# Design review: a nanobody against a DUF2807 domain-containing protein

The target is a DUF2807 domain-containing protein from a Chloroflexota bacterium, possibly one domain of it.

Target sequence: MAGSLLHVLMLGGLLASSTAWGAPTALEPVVGSGNTISEERSVGAFTELHLATIGTVVLAQGPSPALVAEGEDNILPHLRTRVSDNRLTIDFEPGTYHLTRPLTLYVTVPEVTLLHLSGSGRLEAAELAAGSLEVGLSGSGAATIGRLSASALAVQISGSGAATLAGQTDRQEVTLTGSGQYRAGDLKSQRASVAVRGSGAARVWATDALDVTIIGSGAVEYGGGPNITRSITGSGRLVRVAGD

Starting nanobody, numbered sequentially along the chain: DVQLVESGGGLVQPGGSLRLSCAASGRYSSNGPRGWFRQAPGKEREFVVAIRFAGRTFDAVSLEGRFTISRDNAKNTVYLQINSLRPEDTAVYYCASLTDLFNDDYDDEEEYDYWGQGTLVTVSS

Modelled complex:
């Protein structure tokens, strides 16, 4: 990663100041001011969202893209919200940040095709409609969708985070490769394919078909009365749960 | 353990069109990007196009938009439409899959986890 490099300082007394890029800015953290402000930010069109940091994204669908960042007045200038290649990325400039008040981003976009959480933040959507949707958690964060309506859903959780999805989809493909959790017992699907590698856990609902692969010690719980195809290697388990 | 099977290759005339298919099967379905690469005789393999699960596409700029990729998730199959074929398009075309949804290195063949055996396209000169 290219850091900022350059430069020189002098110290009194004797000095030895030279320009130092040496120490990263992490020597002194930015401590939040406690003064929360709201800041509208202009964003271009996108259908993919990547939350790469702390904070909470509250996502809604609407006619045009919009973003309002709500946070401490000395923290927000370091928060980057950039659209490139059809993807809104939310991250921070390099540094250490100690927030004393919540950081919340209210994001509106007409259409969503990908949600990726790679940090420890949260994403919340009360309702979301999509044709095909990809959801990925590669950090320790959490995603919640209260009422999803989709035709195809792909979920990958490769860290220790959790996704909680409710609503309906025609089909879903789920992969857990760590210790995270997929909580979709209230997401009605027709067909589901679930792969758990490691110690994670998934709960799904499928009416027609469920294909399960478990490698390791993880677990899959299911409802809905589907036709099952399974392959379990290791000490993991597949359990039917009651659900009418 | 994904298996990728290409089909649709053959001999075509310059200016013609061809549609290649890549069906994926196996216990662990790939829901990451799927890509097409090609290797002409005596050349290194090169990136052609890729597509994400939700349909966004990425293509090599040097191909001038003559290659169109599409994806049918219900059939776990991707298609490559090749238009305005030229003799320099003669190559073995390979389908490949990325299993990591987070990997954005679509044009780097070393990042792809599974490969098909290839299908030959010959454009007569």
């Amino acid at each position: 990663m290219a850091g900022s490099l350059l430069h020189v300082l002098m110290l009194g007394g004797l000095l030895a100041s030279s320009t130092a890029w040496g120490a990263p800015t992490a020597l002194e953290p930015v401590v939040g001011s406690g003064n929360t402000i709201s800041e509208e930010r202009s964003v271009g069109a996108f259908t993919e969202l990547h939350l790469a940091t702390i904070g909470t994204v509250v996502l809604a669908q609407g006619p045009s893209p919009a973003l309002v960042a709500e946070g401490e007045d000395n923290i927000l200038p370091h928060l980057r919200t950039r659209v490139s290649d059809n993807r809104l990325t939310i991250d921070f400039e390099p540094g250490t940040y100690h927030l004393t008040r919540p950081l919340t981003l209210y994001v509106t976009v007409p259409e969503v095709t990908l949600l990726h959480l790679s940090g420890s933040g949260r994403l919340e959507a009360a309702e979301l409609a999509a044709g095909s949707l990809e959801v990925g958690l590669s950090g320790s964060g959490a995603a919640t969708i209260g009422r999803l309506s989709a035709s195809a859903l792909a979920v990958q959780i490769s860290g220790s985070g959790a996704a909680t999805l409710a609503g309906q989809t025609d089909r879903q493909e789920v992969t857990l490769t760590g210790s995270g959790q997929y909580r979709a017992g209230d997401l009605k699907s027709q067909r589901a394919s679930v792969a758990v590698r490691g110690s994670g856990a998934a709960r799904v609902w499928a009416t027609d078909a469920l294909d399960v692969t478990i490698i390791g010690s993880g677990a899959v719980e299911y409802g809905g009365g589907p036709n099952i195809t399974r392959s379990i290697t290791g000490s993991g388990r597949l359990v039917r749960v009651a659900g009418d | 353990d994904v298996q990728l099977v290409e089909s649709g290759g053959g001999l075509v005339q310059p200016g013609g069109s061809l549609r290649l298919s890549c069906a994926a099967s196996g216990r662990y379905s790939s829901n990451g990007p799927r890509g097409w690469f090609r290797q002409a005789p005596g050349k290194e393999r090169e990136f052609v196009v890729a597509i994400r699960f939700a349909g966004r596409t990425f293509d090599a700029v040097s191909l001038e938009g003559r290659f169109t990729i599409s994806r049918d998730n219900a059939k776990n199959t991707v298609y490559l439409q090749i238009n305005s074929l030229r003799p320099e398009d003669t190559a073995v075309y390979y389908c490949a899959s990325l299993t990591d949804l987070f990997n954005d290195d679509y044009d780097d063949e070393e990042e792809y986890d599974y490969w098909g055996q290839g299908t030959l396209v010959t454009v007569s000169s």

The structures and outcomes below are all computed, and no experiment has tested any of them.

## Y28T, N31F and T99V

The starting nanobody was the first reference. Against it, this triple mutant was expected to be a weaker binder. In CDR1, Y28 had packed on target T175 and A195, while T28 touched S193 and A195. N31 had rested on A154 and E173, but F31 kept only E173. In CDR3, the backbone hydrogen bond from T99 to Q156 was lost, leaving V99 in slight contact. The overall loss of contact may explain the result, but the three mutations cannot be separated. The reference was kept.

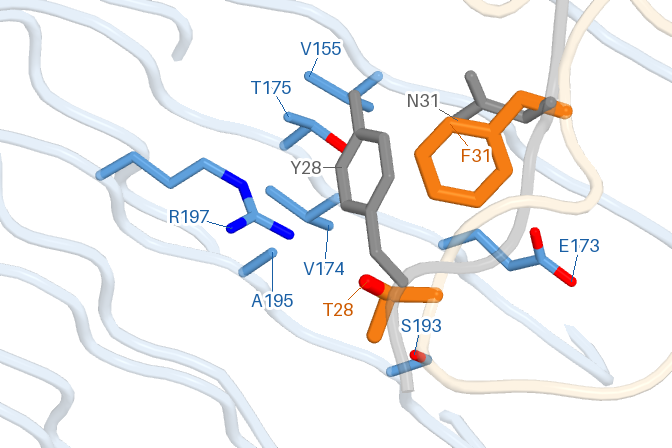
Binder mutations N31F and Y28T near target E173, T175, S193 and A195, with old side chains gray, new ones orange and target residues blue. Throughout, dashed lines are the polar contacts of just the one model drawn; only those that persist from model to model count as bonds in the text.

## R52N, T99I and D104N

This mutant was strongly disfavored by the calculation. In the reference, R52 in CDR2 formed a salt bridge with target E134, despite having the like-charged R87 nearby, and D104 in CDR3 paired with R87. T99 held Q156 through its backbone. The mutant could not be placed reliably, so its new contacts are unknown. Asparagine is neutral, and losing two charge pairs is a likely reason for the drop. The reference did not change.

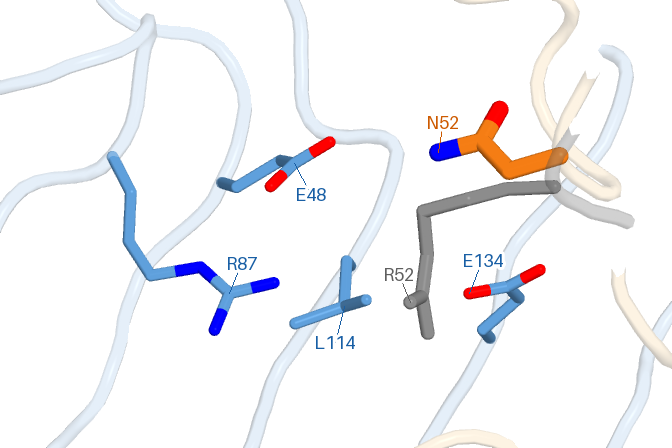
Binder mutation R52N near target E48, R87, L114 and E134.

## R27Q and F53I

By the model, this double mutant was much less likely to bind. R27, in CDR1, had packed on target S231. F53, in CDR2, had covered S132, E134, A152, L153 and A154, a mostly nonpolar stretch with an acid at its edge. No dependable placement emerged for Q27 or I53, so the contacts cannot show which mutation mattered or why. Neither was carried forward.

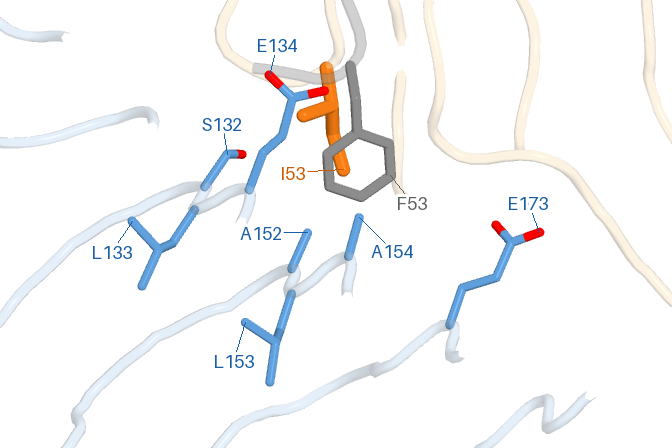
Binder mutation F53I near target S132, E134, A152, L153 and A154.

## N31F and F53L

This mutant was expected to be a far stronger binder, and both mutations entered the reference. F31 packed on target A152, L153, A154, R171 and E173, and its backbone hydrogen-bonded to E173; N31 had reached only A154 and E173. L53 kept S132, E134 and A152 but gave up L153 and A154. It seems that the aromatic F31 took over nonpolar surface released by the smaller L53. Elsewhere, D100 gained a hydrogen bond to Q156, while the backbone bond from T99 to Q156 was lost. Because the two mutations came together, neither can claim the gain alone.

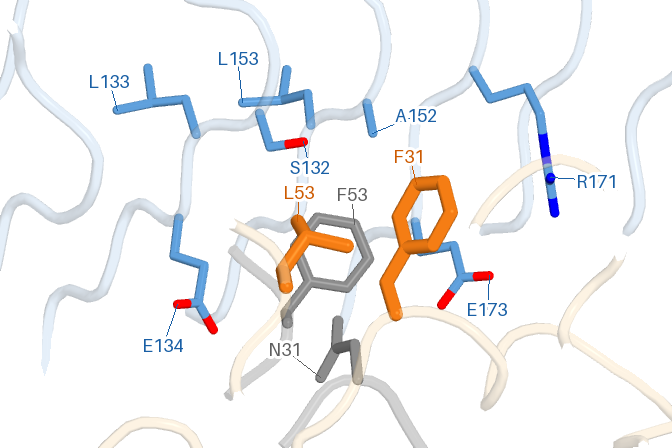
Binder mutations F53L and N31F near target S132, E134, A152, L153, R171 and E173.

## Y28T, S29F and A54S

The calculation favored this mutant over the new reference, and all three mutations were carried forward. T28 made only slight contact with target E173 and S193, where Y28 had packed on S193 and A195. Its neighbor changed more: S29 had only grazed E173, whereas F29 packed on R171, Q172, R191, A192 and S193. S54 stayed against T113, as A54 had. The larger F29 may have more than offset the contact lost at position 28, though the mutations were not tested singly.

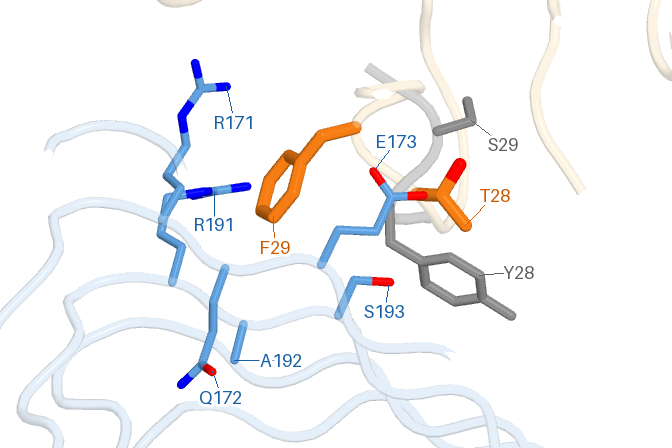
Binder mutations S29F and Y28T near target R171, Q172, R191, A192 and S193, with the old binder laid onto the new pose.

## S30H, S54T and F102S

A much weaker binder was predicted here. F102, in CDR3, had packed on target H116, G136 and Q156; S102 kept only H116. H30 touched E173 no more firmly than S30 had, and T54 still packed on T113. R27 also shifted, exchanging its salt bridge with D211 for one with E173. Serine is probably too small and polar to replace the phenylalanine ring, although the other mutations may have contributed. The reference stayed as it was.

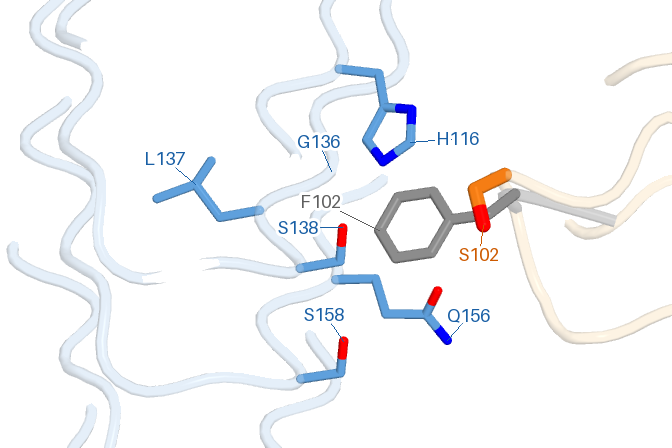
Binder mutation F102S near target H116, G136 and Q156.

## S54K, T99Y and D104K

This mutant was heavily disfavored by the calculation. In the reference, S54 packed on target T113, T99 lay lightly against Q156, and D104 formed a salt bridge with R87. The modelled position of the mutant was too uncertain to read new contacts. D104K offers the clearest suspect, since it would set a positive charge where a negative one had paired with R87. None of the three mutations was kept.

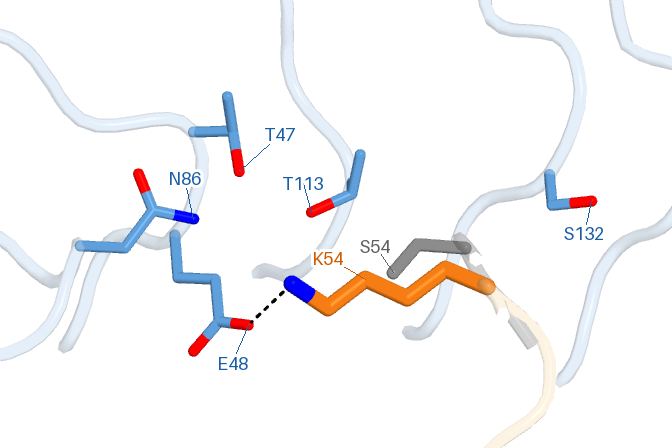
Binder mutation S54K near target T47, E48, N86, T113 and S132.

## R56T, D100W and F102L

The model rated this mutant less likely to bind. R56, in CDR2, had formed salt bridges with target E48 and D85 and a side-chain hydrogen bond to the D85 backbone; T56 only grazed E48 and N86. W100 packed on E134, G136 and Q156, replacing the hydrogen bond from D100 to Q156. L102 retained H116 but lost G136 and Q156. The new tryptophan contacts evidently did not make up the deficit, perhaps because neutral T56 cannot form salt bridges. The reference was unchanged.

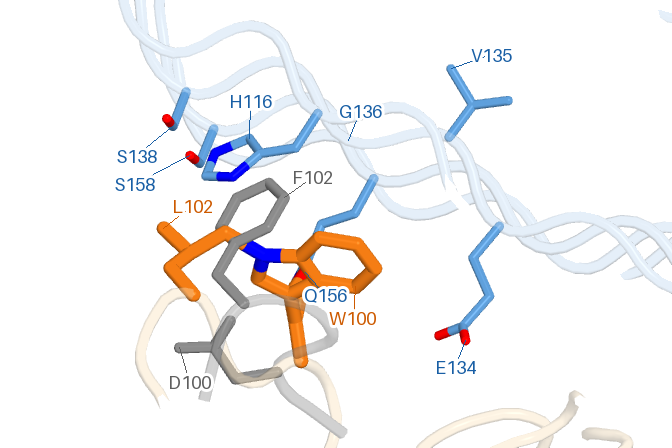
Binder mutations F102L and D100W near target H116, E134, G136 and Q156.

## F31I and R56T

Predicted binding fell sharply with this pair. F31 had packed across target A152, L153, A154, R171 and E173 and formed a backbone hydrogen bond to E173, while R56 had held E48 and D85. The model gave no trustworthy position for the mutant, so the replacement contacts are unknown. Loss of the R56 charge beside two acids is a plausible cause, but F31I may matter as much. Both mutations were dropped.

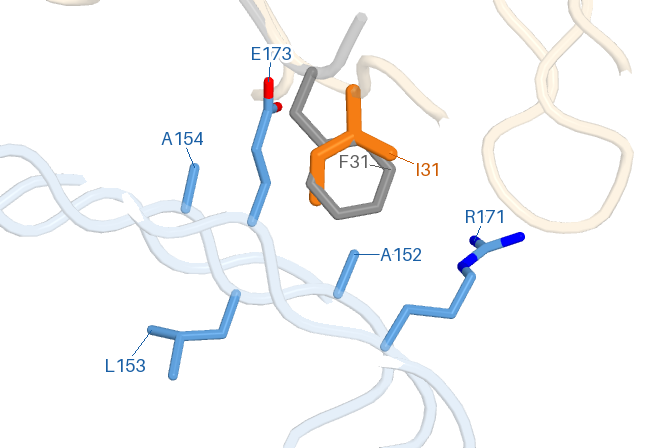
Binder mutation F31I near target A152, L153, A154, R171 and E173.

## L53Y and F102I

This mutant, too, was expected to be a much weaker binder. L53 had packed on target S132, E134 and A152, and F102 on H116, G136 and Q156. The prediction did not settle on a pose, so the fate of those contacts is unclear. Isoleucine lacks the aromatic ring of F102, which may have hurt; the effect of L53Y cannot be isolated. The reference carried on unaltered.

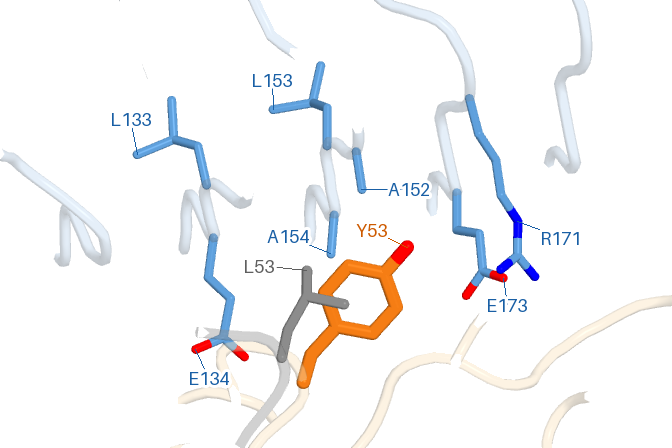
Binder mutation L53Y near target E134, A152, L153, A154 and E173.

## S30G, G32N and Y106F

The model considered this mutant more likely to bind, and its three mutations joined the reference. G30 made a backbone hydrogen bond to target E173, which S30 had only grazed. N32 came into slight contact with E173, where G32 had no steady contact, and position 106 in CDR3 had none before or after. T99 regained its backbone bond to Q156, but R27 lost hydrogen bonds to V212 and T213, and F29 no longer packed on R171. With gains and losses mixed, the contacts do not clearly explain the improvement.

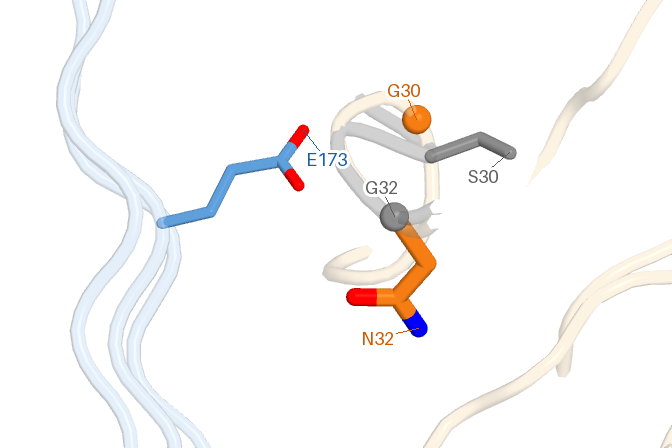
Binder mutations S30G and G32N near target E173.

## F29I, G30I and L53V

The calculation disfavored this mutant by a wide margin. F29 now only brushed target E173, G30 bonded to E173 through its backbone, and L53 packed on S132, E134 and A152. No reliable arrangement was found for the three replacements. Placing a bulky isoleucine where glycine sat close to E173 may have been disruptive, but F29I and L53V cannot be cleared. The reference was retained.

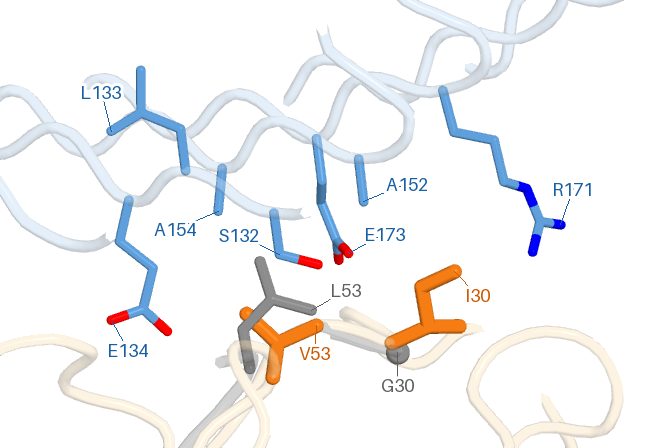
Binder mutations L53V and G30I near target S132, E134, A152 and E173.

## R52M, R56K and F102L

A far weaker binder was predicted. M52 only skimmed target E48, L114 and E134, without the salt bridge R52 had made to E134. K56 preserved the salt bridge to E48 and the side-chain bond to the D85 backbone, but not the packing on D85. L102 kept H116 and G136 while losing L137, S138 and Q156. Uncharged M52 cannot pair with E134, a likely part of the loss. These mutations went no further.

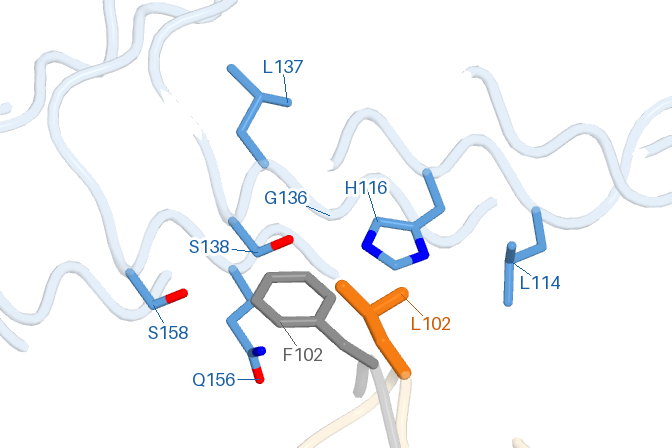
Binder mutation F102L near target H116, G136, L137, S138 and Q156.

## F31P, R52K and R56M

By the model, this mutant was much less likely to bind. It altered three established contacts at once: F31 on the A152–A154 stretch, R171 and E173; R52 with E134; and R56 with E48 and D85. Its pose was unresolved. K52 retained a positive charge, but M56 did not, and the missing charge opposite E48 may have contributed. The reference remained in place.

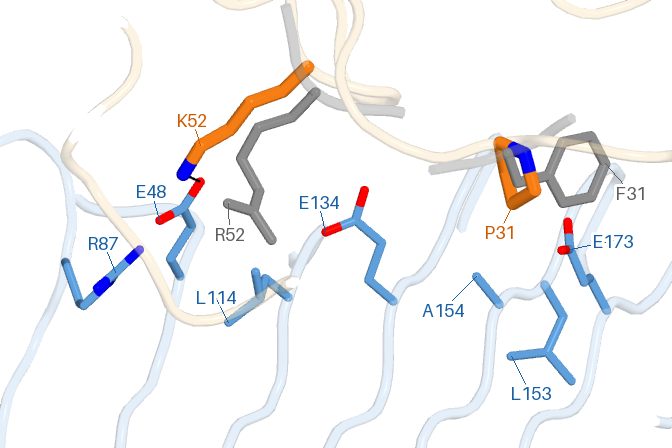
Binder mutations F31P and R52K near target E48, R87, E134, A154 and E173.

## R27Y, F29Y and S54T

This mutant was expected to bind less well than the reference. Y27 packed on target R171 instead of forming the R27 salt bridge with D211. Y29 gained a hydrogen bond to R197, and T54 extended its packing from T113 to S132 and E134. These additions did not rescue the prediction. Neutral Y27 cannot replace the charge pair with D211, which may account for some of the loss. All three mutations were set aside.

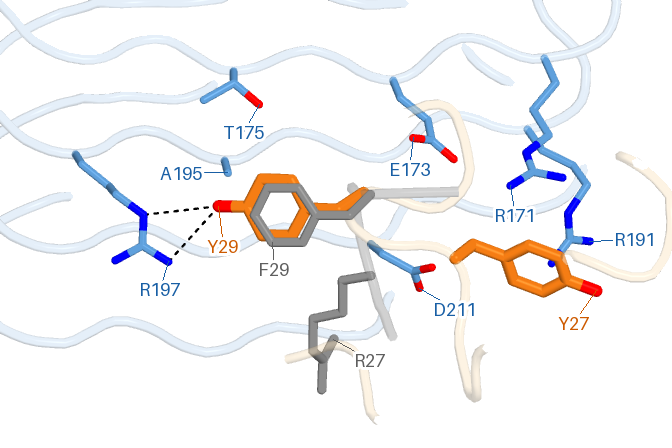
Binder mutations R27Y and F29Y near target R171, E173, R197 and D211.

## F31K and R56K

The calculation strongly disfavored this double mutant. K31 touched only target A154 and E173, losing A152, L153, R171 and the backbone hydrogen bond to E173. K56, by contrast, kept its salt bridge to E48 and gained one to D85. This points toward position 31, where charged lysine may suit the nonpolar surface poorly, but the pair does not prove it. The reference was left unchanged.

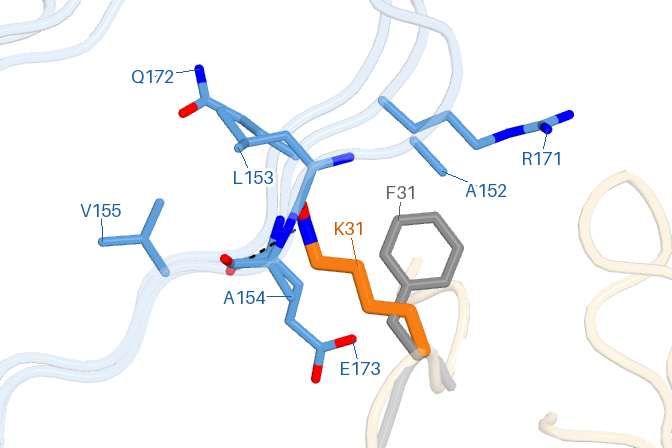
Binder mutation F31K near target A152, L153, A154, R171 and E173.

## The resulting design

The overall best was the reference carrying Y28T, S29F, S30G, N31F, G32N, F53L, A54S and Y106F. It was predicted to be a far stronger binder than the starting nanobody, with a confidently modelled interface.

Final sequence: DVQLVESGGGLVQPGGSLRLSCAASGRTFGFNPRGWFRQAPGKEREFVVAIRLSGRTFDAVSLEGRFTISRDNAKNTVYLQINSLRPEDTAVYYCASLTDLFNDDFDDEEEYDYWGQGTLVTVSS

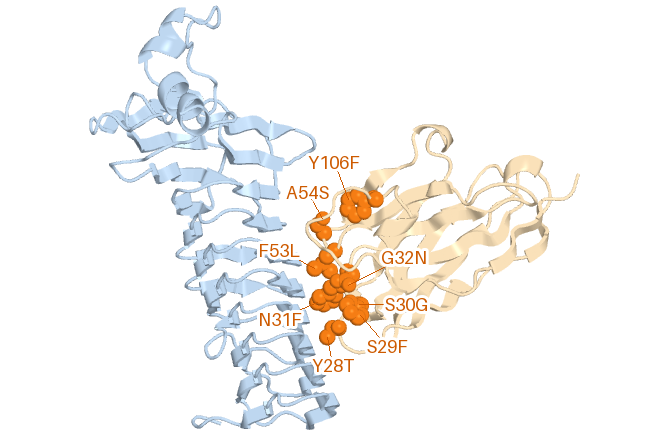
The whole final complex, with the target pale blue, the binder pale orange and the side chains that differ from the start shown as orange spheres.

## What this target wants from a binder

The predictions favor an aromatic F31 across target A152, L153, A154, R171 and E173, paired with a compact, nonpolar L53 beside S132, E134 and A152. F31 did not help without L53 in the first mutant, though other mutations differed too. Isoleucine, proline and lysine at 31 all appeared in disfavored mutants, as did isoleucine, tyrosine and valine at 53.

Charge matching is the second theme. The predictions favor keeping R52 opposite E134, R56 opposite E48 and D85, and D104 opposite R87. Every mutant altering these residues fared worse, although always in combination. Even lysine at 56 offered no evident benefit. R27 opposite D211 also looks worth keeping, with less certainty.

F102 deserves a large aromatic side chain against H116, G136 and Q156; mutants with serine, leucine or isoleucine there all lost ground. At position 30, glycine is the safer choice beside E173, while histidine and isoleucine came with large predicted losses. Small S54 suits T113, and lysine there is best avoided. F29 was favored as part of a group, but its contacts shifted, so its own value remains uncertain. T99 is best left alone: its bond to Q156 comes from the backbone, and no replacement tried there accompanied a gain.